The target is an unannotated protein from a freshwater metagenome, and the sequence used here may be only one domain of it.

Target sequence: MAPVQVRGIPVAEAFEPYLLDLVKKFKKAGIRADIDTSDDRMQKKIRNAQLEKIPYMMIVGEDDQKAGTVSFRYRNGDQKNGINVDQAIEEILLAIKNRTQI

Starting design, a 123-residue nanobody: QVQLVESGGGLAKPGGSLRLSCVATGTISSIAFMGWYRQAPGKDRELVAEIYIDGKIYYADSVKGRFTISRDDAKNAVYLQMSDLKSEDTAVYYCNIFALNPRGRIISRDDYWGQGTRVTVSS

In silico complex, binder last:
């Protein structure tokens, strides 16, 4: 299992507070989550997350912030956008549980 | 879908200047960043410059102080002002974006490349 399961990658500094709040919610639910607030290009942050084999990259846009939702880019390149935060937590916990028991 | 159109390339002498333009068209709600990349014959594509929605800018070391990137969000456009051109700047220049559609979908650089505009710098 990866040491970090969910990594927040801000597209701009203005989205960091929302991502930090999401990271706190994911951690409270038992998901290993962090945020990359380094002063690097976003493409470098994405590449580093891929090299670390992080299964969920959490990226949010303005619409997510307004709606209280979250968007993910998965390690395999798939995306899910505008997901309810509680639903996203539930789905990730189930996926972790299934891999641990299999 | 999204289309990227580069323009402004051409032939320049060493020390000369060119201004590249790129316009993104299609269904786009916002563009998180836009960038310029270049590929010389037989080489890998490399970063030239990126500009983010918050105004943060990154340049390759080889172009710092000579090139200036800017963006016009009303036109979904990005520009590259190239000054003090050198023969090693000869390449096909591509723009790319990282954008969100109206549903908040993240669009990576691998998904959206322009056709390129050729820059040739020779004596």
């Amino acid at each position: 299992m990866a040491p970090v399961q969910v990594r927040g990658i801000p597209v701009a500094e203005a989205f960091e507070p929302y991502l930090l709040d999401l990271v706190k919610k994911f951690k409270k639910a038992g998901i290993r989550a962090d945020i990359d607030t380094s002063d690097d290009r976003m493409q470098k942050k994405i590449r580093n997350a891929q090299l670390e084999k992080i299964p969920y990259m959490m990226i949010v846009g303005e619409d997510d912030q307004k709606a209280g939702t979250v968007s993910f880019r998965y390690r395999n390149g798939d995306q899910k956008n505008g997901i309810n935060v509680d639903q996203a937590i539930e789905e990730i916990l189930l996926a972790i549980k299934n891999r641990t028991q299999i | 879908q999204v289309q990227l159109v580069e323009s402004g390339g051409g032939l320049a002498k060493p020390g000369g200047s060119l201004r590249l333009s790129c316009v993104a068209t299609g269904t786009i709600s916002s563009i998180a960043f836009m960038g310029w990349y270049r590929q010389a014959p037989g080489k890998d594509r490399e970063l030239v410059a990126e500009i983010y929605i918050d105004g943060k800018i990154y340049y390759a070391d080889s172009v710092k102080g000579r090139f200036t990137i800017s963006r016009d969000d009303a036109k979904n456009a990005v520009y590259l002002q190239m000054s003090d051109l050198k023969s090693e700047d000869t390449a096909v220049y591509y723009c790319n974006i990282f954008a969100l559609n109206p549903r908040g979908r993240i669009i990576s650089r691998d998904d959206y490349w322009g056709q390129g505009t050729r820059v040739t710098v020779s004596s």

The site combined a charged loop (Asp39, Asp40, Arg41), the adjoining helix (Met42, Gln43), loops around Val11 and Gly61, and strands carrying Ile59, Gln79 and Asn81. Numbering is sequential along each chain and follows no antibody scheme.

All structures and effects on binding were computed, and none was measured. Each variant was made from, and compared with, the best design up to that point, called the template.

## Variant 1

Phe33Tyr added a hydroxyl to a CDR1 ring that lay against the target's Met42 and Gln43. The variant scored above the starting design and became the template. Tyr33 kept the Met42 contact and hydrogen-bonded to Gln43, probably suiting a spot where a greasy side chain adjoins a polar one.

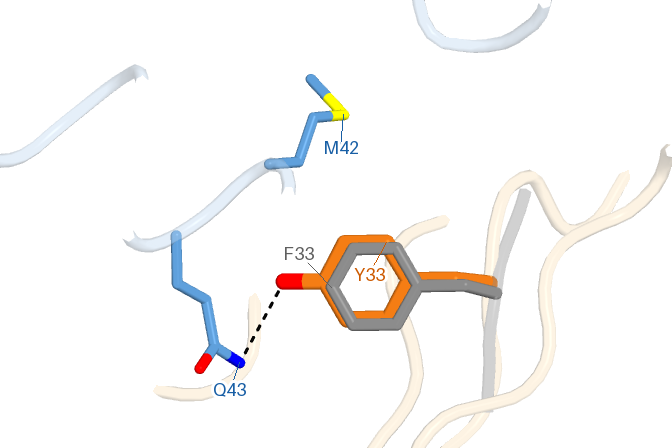
Phe33Tyr near Met42 and Gln43, with the old side chain gray, the new one orange and target residues blue. Throughout, dashed lines are the polar contacts of just the one model drawn; the discussion ignores those that don't recur across predictions.

## Variant 2

Tyr52Pro replaced a CDR2 residue that rested on the target's Met42 and hydrogen-bonded to its backbone. The modelled interface deteriorated sharply, and no reliable pose emerged. Proline lacks both the reach and the hydroxyl of tyrosine, which may explain the loss.

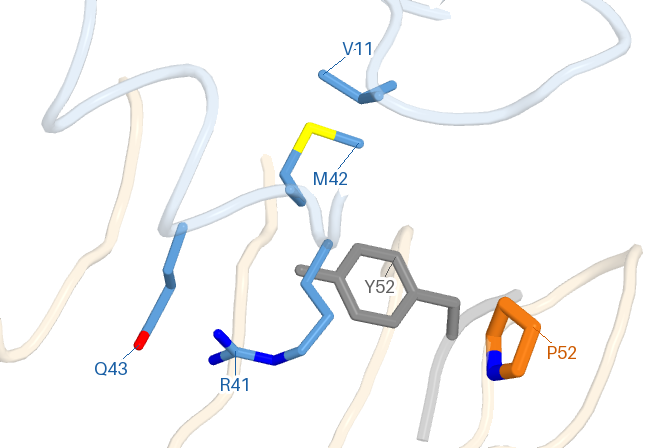
Tyr52Pro with the target's Val11, Arg41, Met42 and Gln43.

## Variant 3

Arg103His, Arg105Asn and Arg109Gly removed three arginines from CDR3. Arg103 had no stable contact, Arg105 grazed the target's Asn81, and Arg109 lay against and hydrogen-bonded to its Gln43. The variant scored below the template, with an uncertain pose. Losing the Gln43 bond may have contributed, but the mutations were not separated.

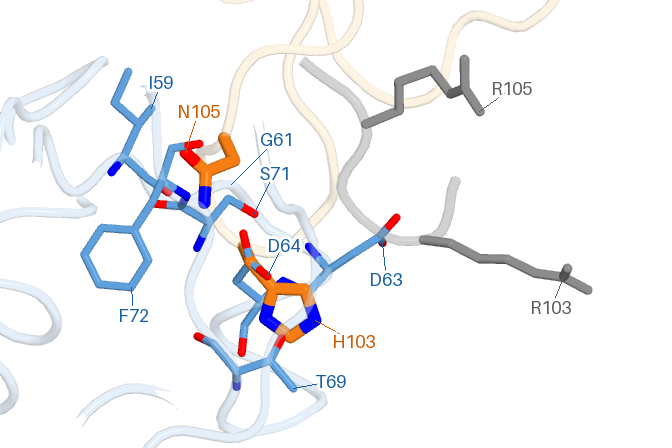
Arg103His and Arg105Asn, overlaid on the template's pose, near the target's Ile59, Gly61, Asp63 and Ser71.

## Variant 4

Asp54Glu in CDR2 came with Leu100Trp and Gly104Leu in CDR3. Asp54 had touched the target's Ala12 and Leu100 its Gly61, while the Gly104 backbone bonded to its Asn81. The result fell far below the template and could not be placed reliably. All three side chains grew, so crowding was possible.

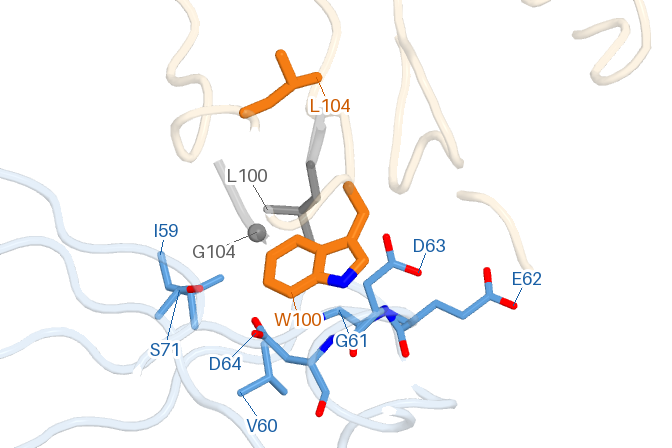
Leu100Trp and Gly104Leu beside the target's Ile59, Val60, Gly61 and Asp63.

## Variant 5

Tyr52Gln put a flexible amide in place of the ring that contacted the target's Met42 and bonded to its backbone. This variant scored far below the template, without a dependable pose. Glutamine can donate hydrogen bonds, so polarity alone was apparently insufficient.

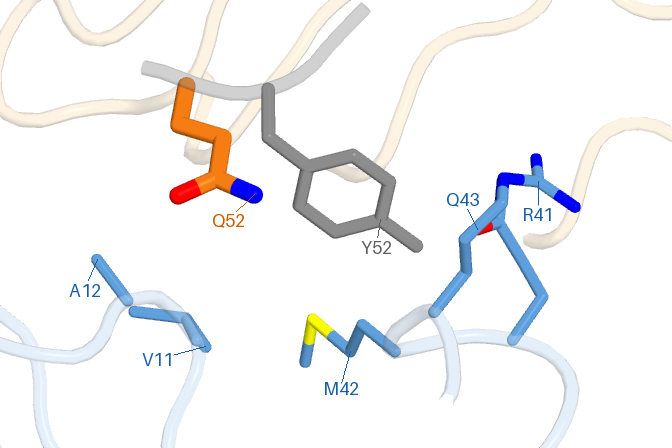
Tyr52Gln with the target's Val11, Ala12, Met42 and Gln43.

## Variant 6

Asp54Leu, Leu100Val and Arg105Lys altered residues that met the target's Ala12, Gly61 and, faintly, Asn81. The modelled interface deteriorated badly, leaving the pose unresolved. The shorter valine or the loss of the acid at 54 could have been responsible.

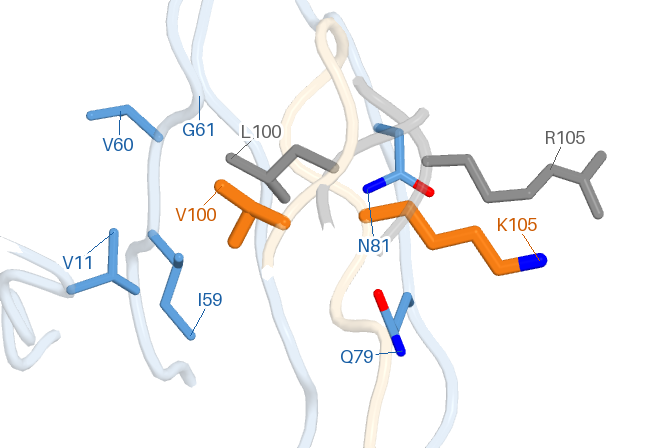
Leu100Val and Arg105Lys near the target's Val11, Gly61, Gln79 and Asn81.

## Variant 7

Tyr33Leu, Asp54Gly, Gly104Ser and Ile106Leu spanned all three CDRs. On the target, Tyr33 had engaged Met42 and Gln43, Asp54 Ala12, the Gly104 backbone Asn81, and Ile106 Gln79. The combination scored far below the template and gave no trustworthy pose. Leucine cannot make the tyrosine's hydrogen bond, one of several possible causes.

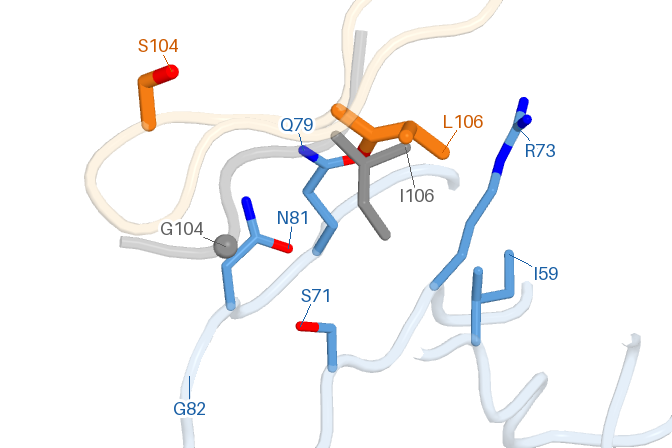
Ile106Leu and Gly104Ser by the target's Ile59, Gln79 and Asn81.

## Variant 8

Ala32Ile, Tyr58Asp, Phe98Ile and Gly104Leu came together. Ala32 had touched the target's Val11, Phe98 its Met42 and Ile59, and the Gly104 backbone its Asn81. Tyr58 had covered Asp40 and Arg41 and bonded to the Asp40 backbone. The modelled interface deteriorated greatly, and the placement was uncertain. An acid beside the target's Asp39 and Asp40 may have been repelled, though it was not tested alone.

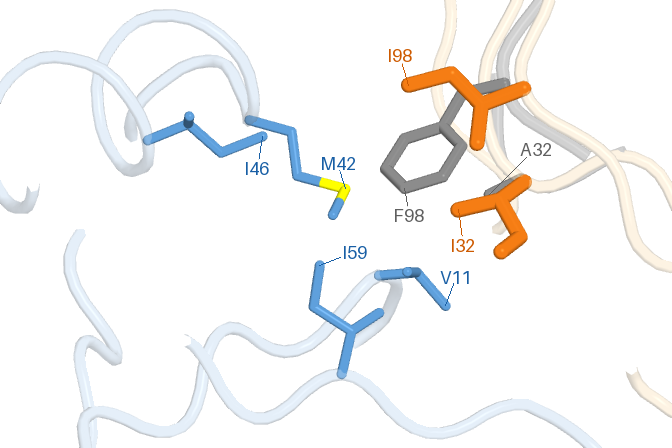
Phe98Ile and Ala32Ile, overlaid on the template's pose, with the target's Val11, Met42 and Ile59.

## Variant 9

Ser29Arg lengthened a CDR1 residue that only brushed the target's Asp63. It scored far below the template, with no reliable pose. The contacts did not explain this, since arginine could in principle pair with that acid.

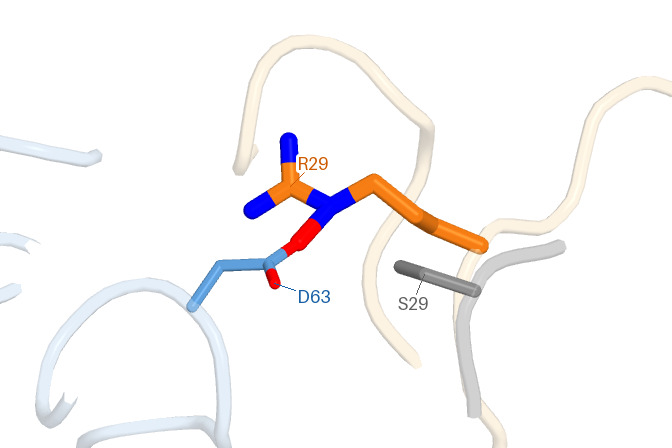
Ser29Arg beside the target's Asp63.

## Variant 10

Leu100Trp, Pro102Arg and Ile107Val all lay in CDR3. Leu100 had rested on the target's Gly61, Pro102 had skimmed its Asp63, and Ile107 had no lasting contact. The modelled interface improved, and this became the template. Trp100 spread across Val11, Val60 and Gly61, while Arg102 and Val107 held no steady contacts. The broad ring plausibly covered more nonpolar surface, although it was not isolated here and had also featured in variant 4.

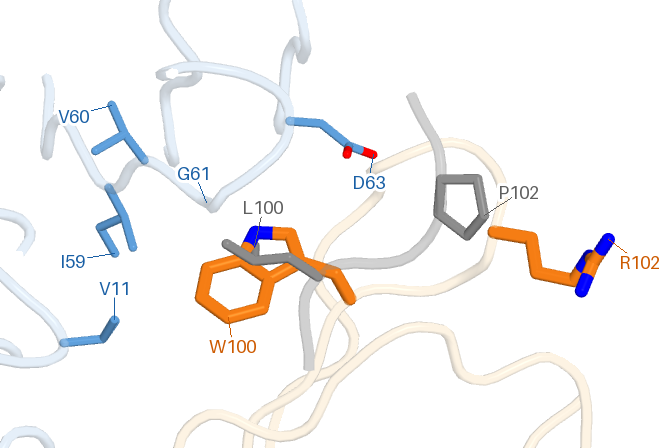
Leu100Trp and Pro102Arg with the target's Val11, Val60, Gly61 and Asp63.

## Variant 11

Tyr33Phe, Arg105Gly and Arg109Phe were combined. Tyr33 had contacted the target's Met42 and bonded to Gln43, Arg105 had grazed Gln79 and Asn81, and Arg109 now had no stable partner. The variant scored far below the template, and its pose was unclear. Removing the hydroxyl reversed variant 1, but glycine may also have loosened CDR3.

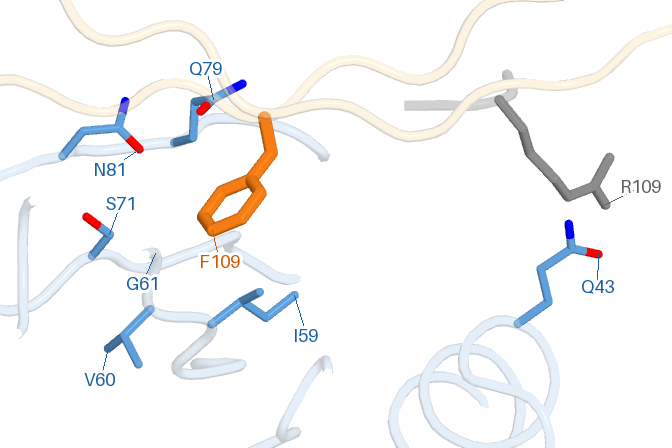
Arg109Phe, overlaid on the template's pose, near the target's Gln43, Ile59 and Gln79.

## Variant 12

Tyr52Ser kept a hydroxyl but removed the ring lying on the target's Met42. The modelled interface deteriorated severely, with no credible placement. Together with proline and glutamine, this suggested that the position needed both the ring's packing and its reach to the Met42 backbone.

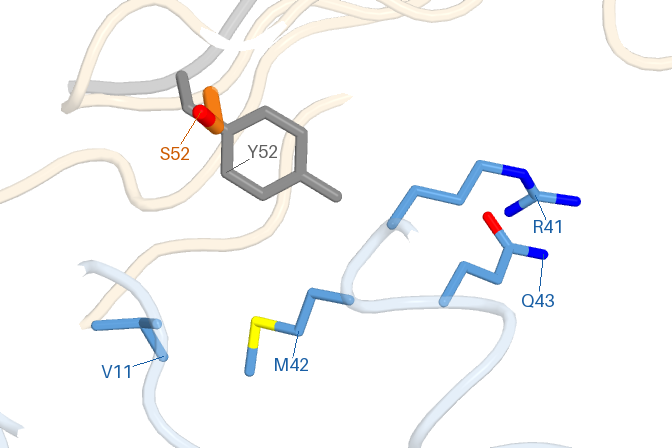
Tyr52Ser with the target's Val11, Arg41, Met42 and Gln43.

## Variant 13

The mutations were Asp54Ser, Ile106Thr and Ser108Thr. Asp54 had touched the target's Ala12, and Ser108 had brushed Arg73. Ile106 had packed against Ile59, with a backbone bond to Gln79. The design scored far below the template and lacked a dependable pose. A polar threonine may have suited Ile59 poorly, but every variant altering Asp54 had also fared badly.

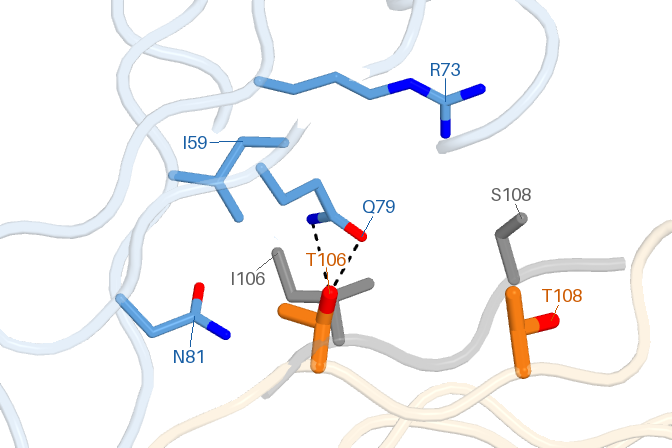
Ile106Thr and Ser108Thr near the target's Ile59, Arg73 and Gln79.

## Variant 14

Arg105Gln removed a positive charge from a CDR3 residue in slight contact with the target's Gln79 and Asn81. Scoring above the template, it was carried forward. Gln105 touched the same residues just as lightly, while the binder's framework Tyr37 gained a hydrogen bond to the target's Arg41. The benefit may therefore have been indirect.

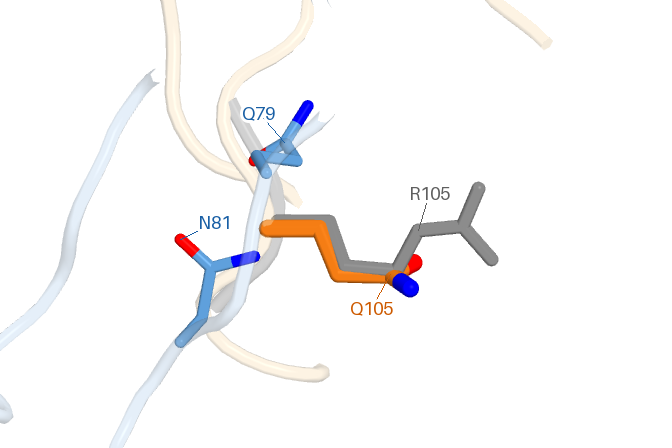
Arg105Gln beside the target's Gln79 and Asn81.

## Variant 15

Ile106Ala trimmed the residue that leaned on the target's Ile59 and made a backbone bond to Gln79. The modelled interface deteriorated. Ala106 only grazed Gln79, and the binder's Tyr37 lost its bond to Arg41. The larger hydrophobic side chain had probably helped seat CDR3 in this pose.

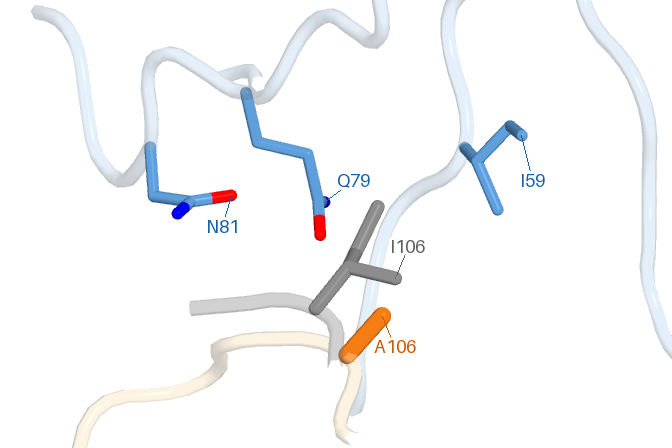
Ile106Ala with the target's Ile59, Gln79 and Asn81.

## Variant 16

Tyr58Ser shortened the CDR2 residue that lay over the target's Asp40 and Arg41 and bonded to the Asp40 backbone. It scored far below the template and could not be positioned with confidence. Serine, like aspartate earlier, was presumably too short to cover this loop.

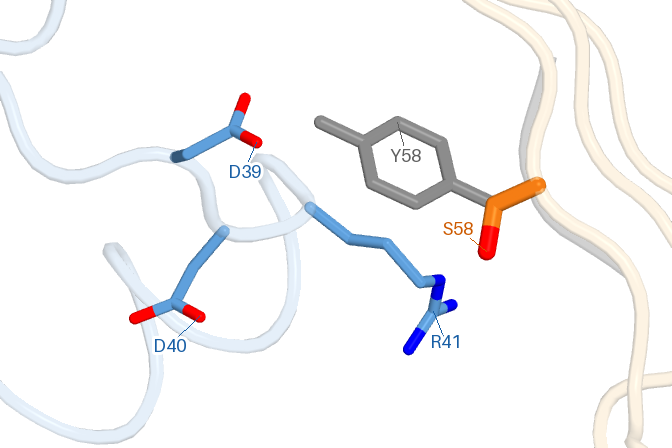
Tyr58Ser, overlaid on the template's pose, by the target's Asp39, Asp40 and Arg41.

## Variant 17

Trp100Leu restored the original residue where tryptophan spanned the target's Val11, Val60 and Gly61. The modelled interface deteriorated steeply, and no reliable pose remained. This single reversal showed that the template depended on Trp100, probably for its wide, flat surface.

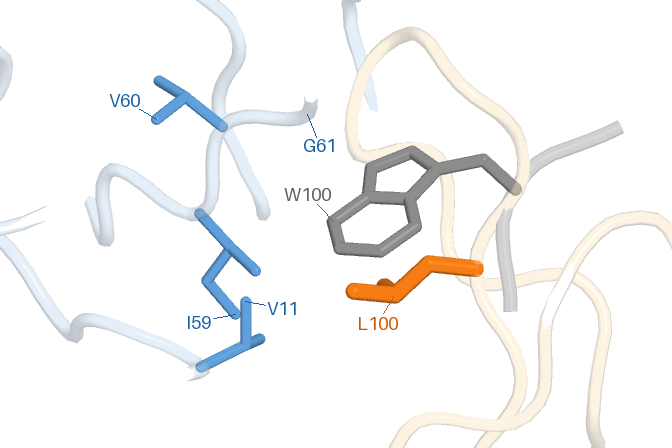
Trp100Leu near the target's Val11, Ile59, Val60 and Gly61.

## Variant 18

Phe98Asn, Ser108Gly, Arg109Leu and Asp110Glu were all in CDR3. Phe98 had packed against the target's Met42 and Ile59, and Arg109 had no steady partner. Ser108 had brushed the target's Arg73, with which Asp110 formed a salt bridge. The variant scored far above the template and replaced it.

The pose shifted. Asn98 and Glu110 had no stable contacts, Gly108 skimmed Asn81, and the Leu109 backbone bonded to Gln79. Ile106 lost its hold on Ile59 and Gln79, and Tyr33 its bond to Gln43. With so much lost, the gain may have come from CDR3 settling differently, and no single mutation could be credited.

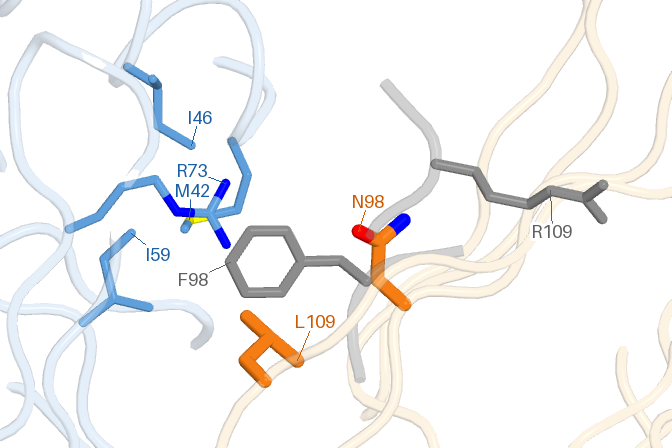
Phe98Asn and Arg109Leu with the target's Met42, Ile59 and Arg73.

## Variant 19

Tyr33Met, Arg102Ile, Val107His and Leu109Thr were made together. Tyr33 had rested on the target's Met42 and the Leu109 backbone had bonded to Gln79. Arg102 now formed a salt bridge with the target's Asp63, which Val107 also touched. The variant scored far below the template, with an uncertain pose. Losing the salt bridge or the aromatic ring could each have contributed.

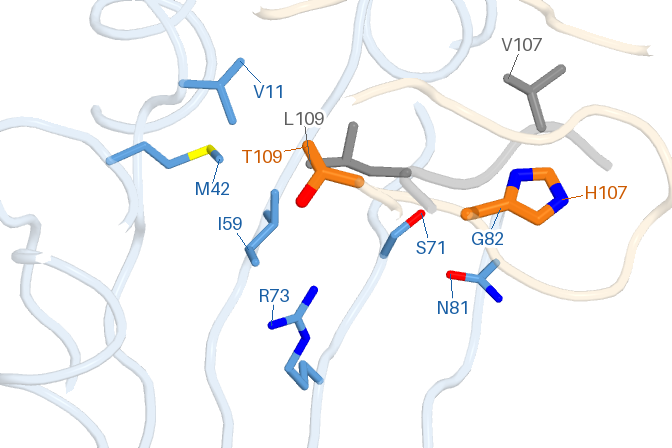
Leu109Thr and Val107His near the target's Ile59, Ser71, Arg73 and Asn81.

## The resulting design

Variant 18 was the best overall, scoring far above the starting design with a confidently modelled interface. It carried Phe33Tyr, Phe98Asn, Leu100Trp, Pro102Arg, Arg105Gln, Ile107Val, Ser108Gly, Arg109Leu and Asp110Glu.

Its sequence: QVQLVESGGGLAKPGGSLRLSCVATGTISSIAYMGWYRQAPGKDRELVAEIYIDGKIYYADSVKGRFTISRDDAKNAVYLQMSDLKSEDTAVYYCNINAWNRRGQIVGLEDYWGQGTRVTVSS

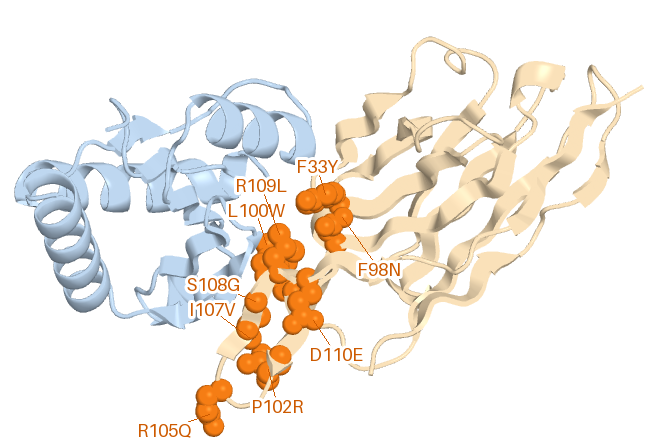
The final complex, with the target pale blue, the binder pale orange and side chains that differ from the start as orange spheres.

The predictions favored aromatic side chains at the core of the interface. The clearest cases were the binder's Tyr52 on Met42, Tyr58 over Asp40 and Arg41, and Trp100, which ended up on Val11, Phe15 and Gly61. Tyrosine was also preferred at 33, beside Met42. Complementary charges surrounded these: the binder's Glu50 paired with Arg41, Lys56 with Asp39 and Arg102 with Asp63, though none was tested alone. Framework Tyr37 bonded to the target's Arg41 and Gln43, and Leu47 lay against Arg41.

CDR3 did better with glutamine than arginine at 105 and, before the pose shifted, with isoleucine than alanine at 106. The predictions argued against smaller, nonaromatic residues at 52, 58 and 100, and against arginine at 29. Changes to Asp54 and Gly104 also fared poorly, though only ever in combination with other mutations.